Nanobody substitutions against a lactococcal Imm59 family immunity protein

This site asks a binder to solve a problem of mixed chemistry. On the Imm59 family immunity protein from Lactococcus sp., helices bearing acidic and basic side chains run alongside a short loop and a few hydrophobic groups. A partner has to cover the nonpolar surface while compensating the charged and polar groups for the water it displaces.

The target sequence, possibly one domain of the protein, is: MKIKELREYVEDNNPYNELFSILSSSSLTSDQLRLDYKNNQYSVYMTSEKATAEGVQYFDEEPQAVDNFRVRWEAGLRAVKRRQV

The starting binder, a 124-residue nanobody (VHH), is: QVQLVESGGGLVQAGGSLRLSCAASGRTFSDYAFGWFRQAPGKEREFVAAISRSEDFTYYADSVKGRFTISRDNAKNTVYLQMNSLKPEDTAVYYCAAREKKFYSLIPEKYAYWGQGTQVTVSS

Computed backbone of the complex, before any changes:
């Protein structure tokens, strides 16, 4: 799965309208899963309720970053569903 | 366009198993990702399981994970849902759905093609 395909995947698998950013210039917002690229590295992280980066994981290669984001996105969907009971 | 026909539904006792089939005809089967959805009386249609176009990606609702398995056979133009350890709560009409995209969706409105459904009834 490539970055463009990841964006399409997330948009088509966002039943709860959760915030995300994939290689976007957008400002950080609260509780947002992000994939960024800077200084020849990918980073995947979740922002806090105060819109700060926490628990950042770094990857040298796109496939590993994409897969990490996808897995965390899916875990987040399950967590959101449990809270909406 | 593609036409979808589900089969394999029926009455089964709790703890039993069923395999649903979704036969696709019309356009090339290998161009589609597939999902299974179900609807119990008085409830909204809910996601059950999905498989990507390449079959490399699958996703299951938490309520069926570990009990149900989605698969596809491109040679037979058929998608399967193997349902094990069935519970009365699994009683519903099961629908197969298709979209012409690489990846599945959890969202029913993202699927363009739907079968007529097959009834699954799990007795206690």
């Amino acid at each position: 799965m490539k970055i463009k395909e990841l964006r399409e995947y997330v948009e088509d698998n966002n039943p709860y309208n959760e915030l995300f950013s994939i290689l976007s210039s957008s400002s950080l917002t609260s509780d947002q899963l992000r994939l960024d690229y800077k200084n020849n590295q990918y980073s995947v992280y979740m922002t806090s309720e105060k819109a700060t980066a926490e628990g950042v994981q770094y990857f040298d290669e796109e496939p590993q970053a994409v897969d990490n984001f996808r897995v965390r996105w899916e875990a987040g969907l399950r967590a959101v569903k449990r809270r909406q009971v | 366009q593609v036409q979808l026909v589900e089969s394999g539904g029926g009455l089964v006792q709790a703890g039993g198993s069923l395999r649903l089939s979704c036969a696709a005809s019309g356009r090339t089967f290998s161009d589609y990702a597939f999902g299974w959805f179900r609807q119990a009386p008085g409830k909204e249609r809910e996601f059950v399981a999905a498989i990507s176009r390449s079959e490399d990606f699958t996703y299951y609702a938490d309520s069926v994970k570990g009990r149900f398995t989605i698969s596809r056979d491109n040679a037979k133009n058929t998608v399967y849902l193997q349902m094990n350890s069935l519970k009365p709560e699994d009683t519903a009409v099961y629908y197969c759905a298709a979209r012409e995209k690489k990846f599945y969706s959890l969202i029913p409105e993202k699927y363009a093609y739907w079968g007529q459904g097959t009834q699954v009834t799990v007795s206690s």

All structures and binding effects described here come from calculation, not experiment. Residues are numbered sequentially along each chain, without an antibody numbering scheme.

At the outset, the nanobody's CDR3 lies against target M1, E5, Y9 and the stretch from D12 to P15, while CDR2 and the neighboring framework meet target R70, E74, R78 and R82. Each variant is built on and compared with the baseline, the best design up to that point.

1. Y59L replaces a CDR2 tyrosine that rests against target E74 and R78. The variant underperforms in silico by a wide margin. No reliable bound arrangement emerges, so the leucine's contacts are unknown. A flat ring with a polar tip is a natural partner for long charged side chains, and a shorter aliphatic group probably cannot cover them in the same way.

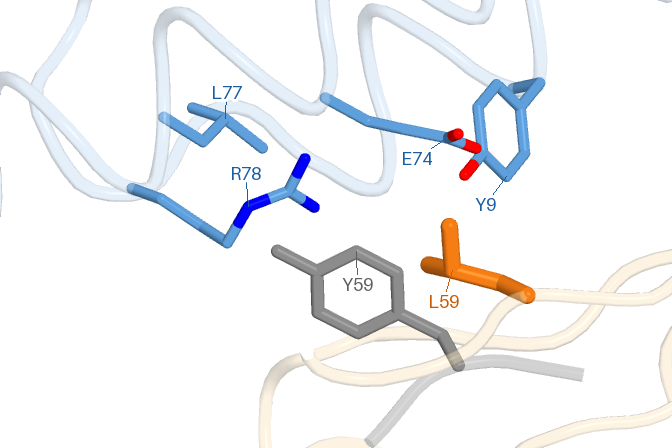
Y59L is shown near target Y9, E74, L77 and R78, with the old side chain gray, the new one orange and target residues blue, as in all the close-ups. Here and below, any dashes link polar atoms that lie close in one sampled model; only those that persist from model to model count as bonds in the text.

2. R99H and S105H alter two CDR3 residues that converge on target D12. The arginine lies against it and forms a salt bridge, while the serine touches it and hydrogen-bonds to its backbone. Predicted binding is greatly reduced, and the complex cannot be modelled with confidence. Histidine is shorter than arginine and mostly uncharged, yet much bulkier than serine, so either substitution could be responsible.

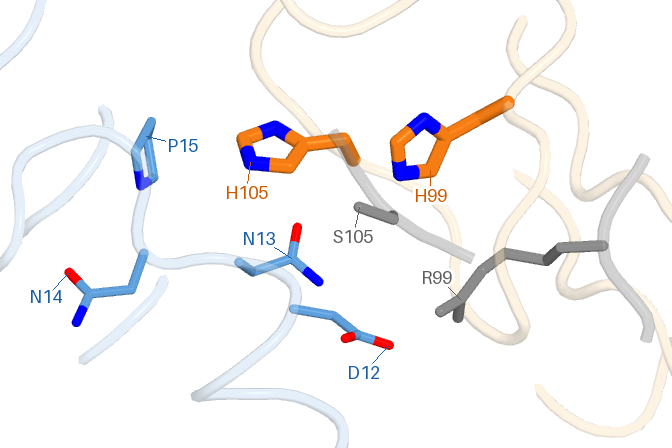
S105H and R99H are shown with target D12, N13, N14 and P15.

3. D31T changes a CDR1 residue with no persistent target contact, and Y104F changes a CDR3 tyrosine that leans on target Y9, hydrogen-bonds to it and makes a backbone hydrogen bond to target N13. The pair outperforms the starting design in silico and becomes the baseline. Binder F104 retains the Y9 packing and the backbone bond but gives up the hydrogen bond to Y9. Binder T31 stays out of steady contact, and binder S105 fits less closely against target D12. The hydroxyl thus seems dispensable, perhaps because it did not repay the cost of leaving water, but the gain cannot be assigned to either substitution alone.

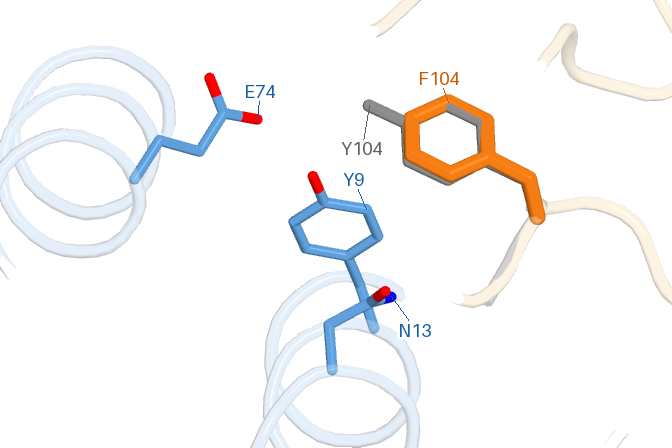
Y104F is shown with target Y9, N13 and E74.

4. F103Y adds a hydroxyl to the CDR3 ring that sits against target M1, E5 and Y9. Predicted binding is essentially unchanged, and the baseline keeps F103. The tyrosine touches the same residues and finds no new hydrogen bond, which suggests that the shared ring does the work.

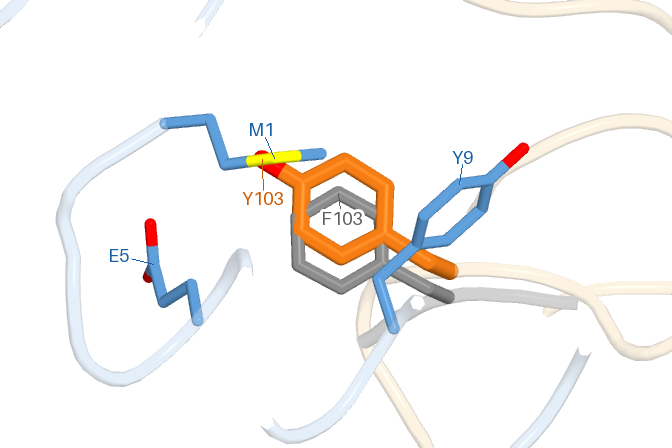
F103Y is shown with target M1, E5 and Y9.

5. Y59W enlarges the CDR2 ring beside target E74 and R78, and R99K exchanges the CDR3 cation paired with target D12. This variant is predicted to bind more weakly and is set aside. Both new residues keep their predecessors' partners, and binder S105 regains its close fit to D12, so the contacts do not explain the loss. Indole shape or lysine geometry might matter, but the two are not separated here.

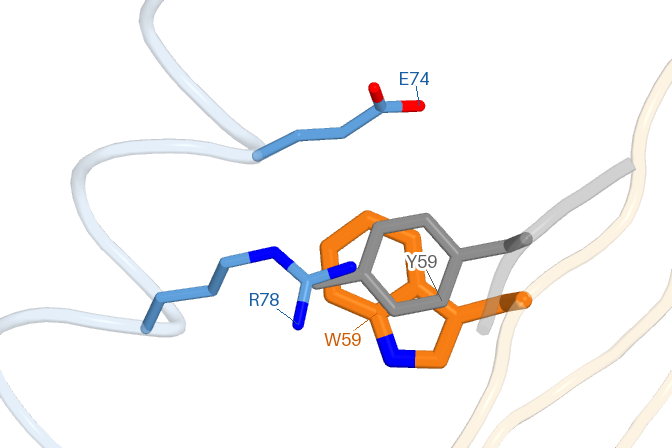
Y59W is shown with target E74 and R78.

6. F104L and I107R both fall in CDR3, where the phenylalanine contacts target Y9 and bonds through its backbone to target N13, and the isoleucine rests on target P15. The combination underperforms heavily in silico, yielding no trustworthy docked structure. It removes an aromatic contact and also puts a long, charged side chain where a hydrophobic one met proline. Either could be costly.

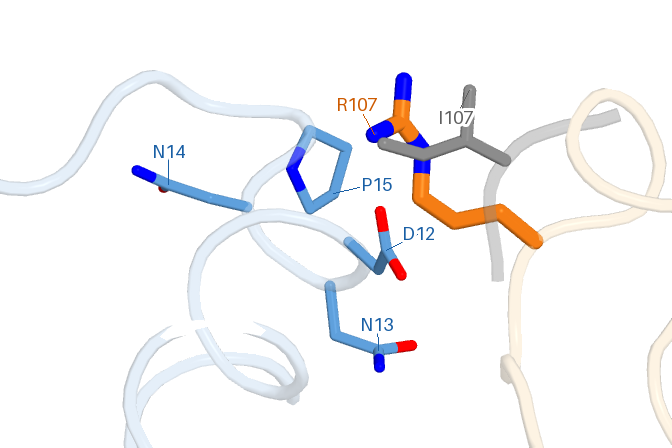
I107R is shown with target D12, N13, N14 and P15.

7. L106F introduces a ring at a CDR3 position whose leucine engages the target through a backbone hydrogen bond to N13. Predicted binding is reduced, so the substitution is not kept. The phenylalanine preserves that bond and reaches target N13, E74 and L77 with its side chain. Binder S105 also gains a hydrogen bond to N13, while binder F57 loses a contact it has with target M1 in the baseline. Added contacts need not be favorable: the ring may crowd the site or shield the E74 carboxylate from water.

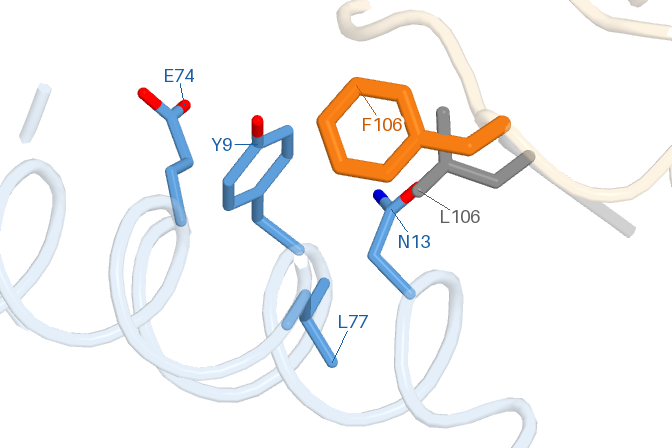
L106F is shown with target Y9, N13, E74 and L77.

8. L106I replaces the same leucine, with its backbone bond to target N13, by an isomer. The variant is predicted to bind more tightly and takes over as the baseline. Isoleucine keeps the bond and now nestles against target P15. Branching closer to the backbone plausibly brings nonpolar surface to the proline without adding bulk. The contact between binder F57 and target M1 disappears here too, so its loss is unlikely to explain the previous result by itself.

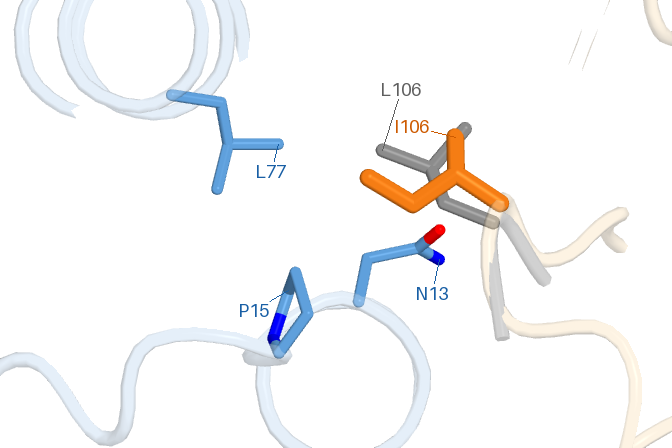
L106I is shown with target N13, P15 and L77.

9. S105A removes the CDR3 hydroxyl that hydrogen-bonds to the backbone of target D12. Predicted binding falls sharply, and serine stays. The alanine only grazes target D12 and N13, and the hydrogen bond is gone. Such a large effect from one oxygen suggests that this bond helps hold the two chains in register.

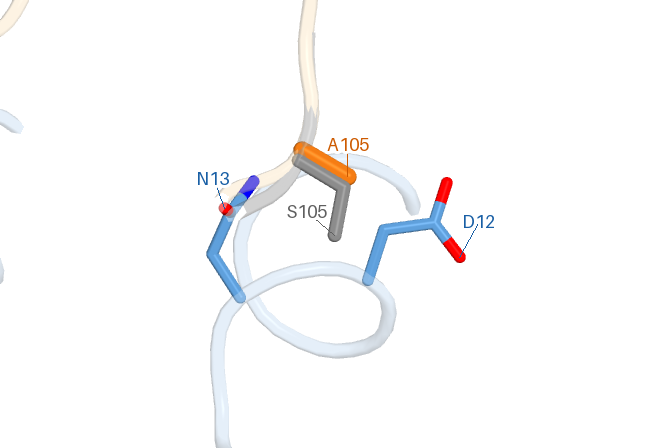
S105A is shown with target D12 and N13.

10. I107T puts a smaller, more polar residue in place of the CDR3 isoleucine lying on target P15. It underperforms the baseline in silico and is dropped. Threonine makes only glancing contact with target D12 and P15. It shares isoleucine's branching but apparently lacks the nonpolar reach to cover the proline ring.

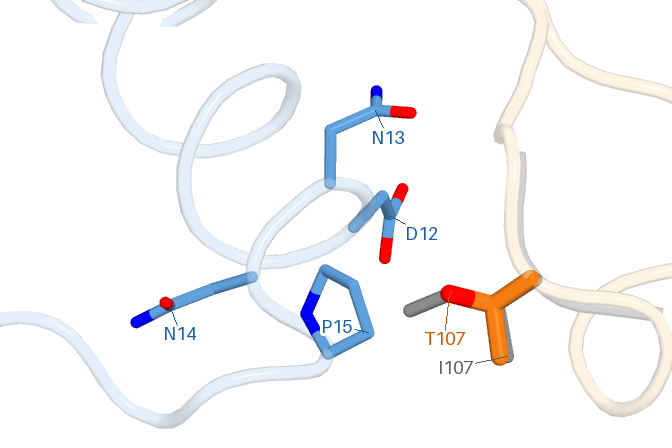
I107T is shown with target D12, N13, N14 and P15.

11. K102G deletes the CDR3 side chain that runs alongside target E5 and forms a salt bridge with it. The variant is predicted to bind far more weakly, and its placement on the target is uncertain. Losing the charge pair is the obvious suspect, although glycine may also loosen the loop just ahead of binder F103 and F104.

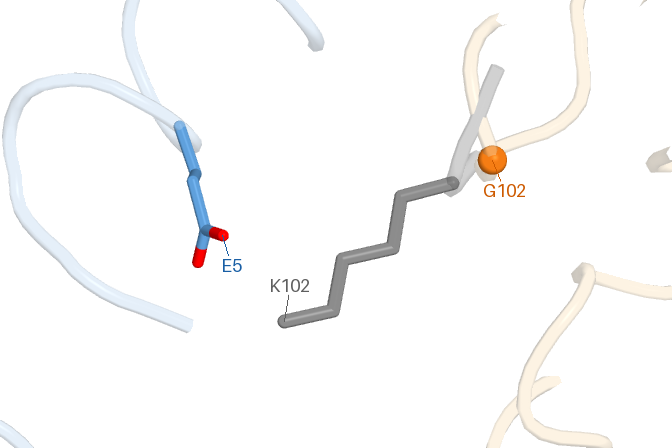
K102G is shown with target E5, the variant laid onto the earlier design's pose.

12. I107Y offers target P15 an aromatic ring instead of the isoleucine that contacts it. Predicted binding is severely reduced, with no dependable model of the complex. Tyrosine often stacks well on proline, but here it may be too large. Together with the threonine result, this points to a preference for a medium-sized aliphatic side chain.

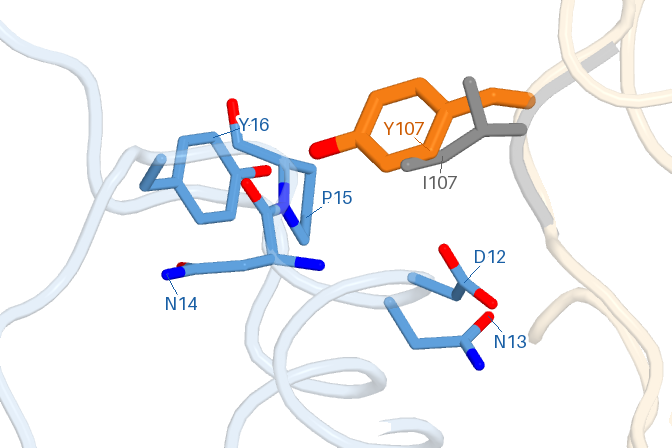
I107Y is shown with target D12, N13, N14, P15 and Y16.

13. I106Y replaces the neighboring isoleucine, which touches target P15 and makes the backbone bond to target N13. In silico it underperforms badly and does not settle into a credible binding mode. Both aromatics tried at this position fare poorly, consistent with limited room, and the tyrosine hydroxyl would demand still more space as well as a polar partner.

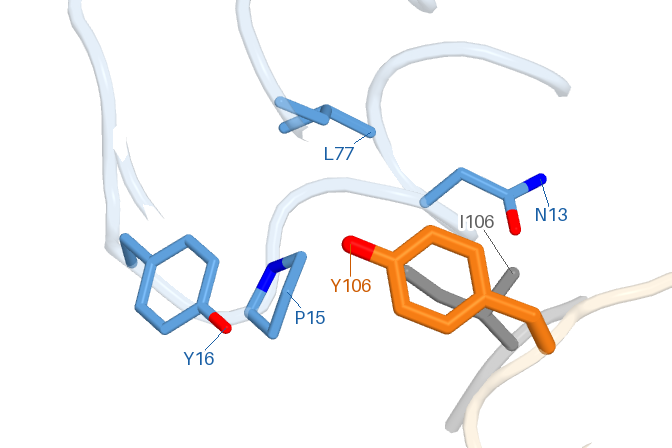
I106Y is shown with target N13, P15, Y16 and L77.

14. K110N neutralizes and shortens a CDR3 lysine that forms a salt bridge with target D12. Much weaker binding is predicted, and the calculation cannot place the nanobody with any certainty. Binder R99 is still available to pair with D12, so the two cations do not appear to be redundant. Asparagine probably lacks both the charge and the reach needed.

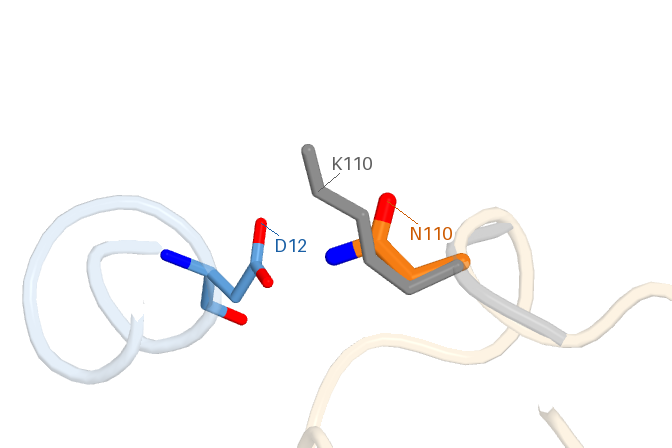
K110N is shown with target D12, the variant laid onto the earlier design's pose.

15. I106T keeps the branching of the isoleucine that meets target P15 and bonds to target N13, but trims it and adds a hydroxyl. Predicted binding drops steeply, leaving I106 in place. The backbone bond survives while the P15 contact is lost. Leucine also lacks that contact, so polarity or reduced volume may add to the penalty. Across the series, this position seems to suit a hydrophobic residue of about leucine's size, with isoleucine the best fit.

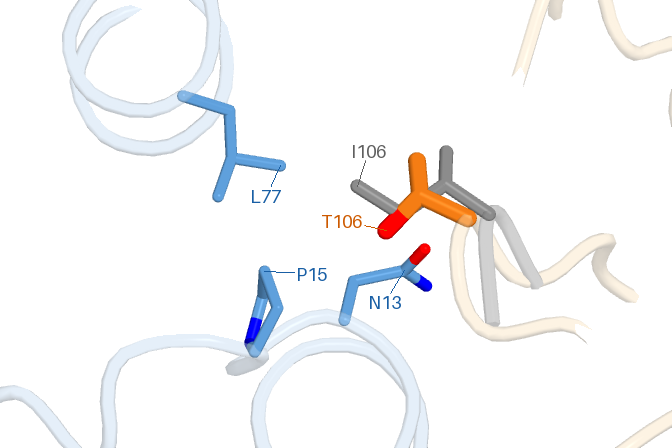
I106T is shown with target N13, P15 and L77.

16. F57D substitutes a carboxylate for the CDR2 ring that lies against target R70. The variant outperforms the baseline in silico and replaces it. The aspartate forms a salt bridge with R70. Although an aromatic ring can be a good neighbor for arginine, direct charge pairing appears to serve this one better.

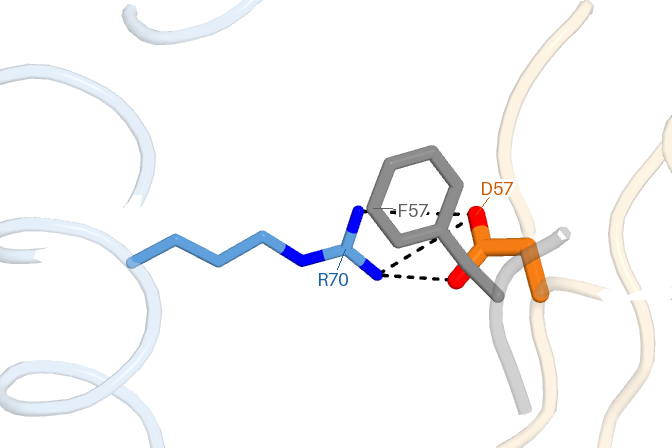
F57D is shown with target R70.

17. F103L exchanges the CDR3 ring spanning target M1, E5 and Y9 for an aliphatic group. It is predicted to bind more weakly, so phenylalanine remains. Leucine still touches M1 and Y9 but no longer reaches E5. Since tyrosine is tolerated here, the breadth of an aromatic ring is probably what counts.

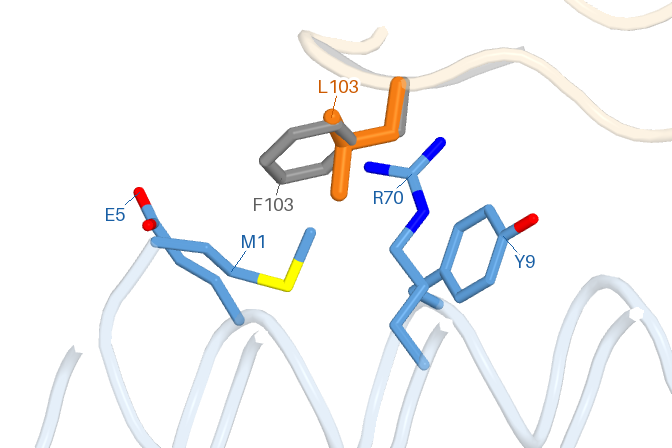
F103L is shown with target M1, E5, Y9 and R70.

The best design overall is variant 16, which carries D31T, F57D, Y104F and L106I. It far outperforms the starting nanobody in silico, and its interface is modelled with confidence.

Its sequence is: QVQLVESGGGLVQAGGSLRLSCAASGRTFSTYAFGWFRQAPGKEREFVAAISRSEDDTYYADSVKGRFTISRDNAKNTVYLQMNSLKPEDTAVYYCAAREKKFFSIIPEKYAYWGQGTQVTVSS

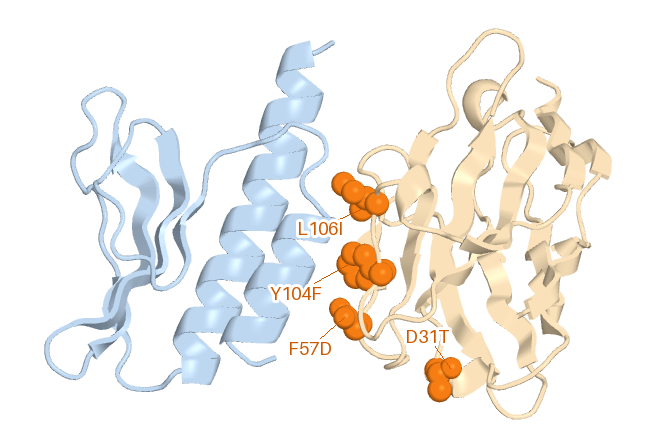
The whole final complex is shown with the target pale blue, the binder pale orange and the side chains that differ from the start as orange spheres.

The predictions favor a binder that answers each charged patch with its opposite. CDR3 supplies cations, with K102 facing target E5, and R99 and K110 facing target D12. Binder K101 also pairs with target E8 in the final model, though it is never varied. On the basic side, binder D57 suits target R70, and framework D62, also untested, pairs with target R78 and R82. Tyrosine is the preferred residue tried at binder position 59, where it covers target E74 and R78 and ends up hydrogen-bonded to R78.

Between these charges, the models favor a close fit: an aromatic ring at binder 103 across target M1, E5 and Y9, phenylalanine at 104 against Y9, and isoleucines at 106 and 107 against target P15. Serine at binder 105 supplies the hydrogen bond to the D12 backbone, while the backbones of 104 and 106 engage target N13. The changes to avoid, on this computed evidence, are removing the lysines at 102 or 110, stripping the hydroxyl from 105, replacing the rings at 59 or 103 with leucine, and putting aromatic or small polar residues at 106 or 107.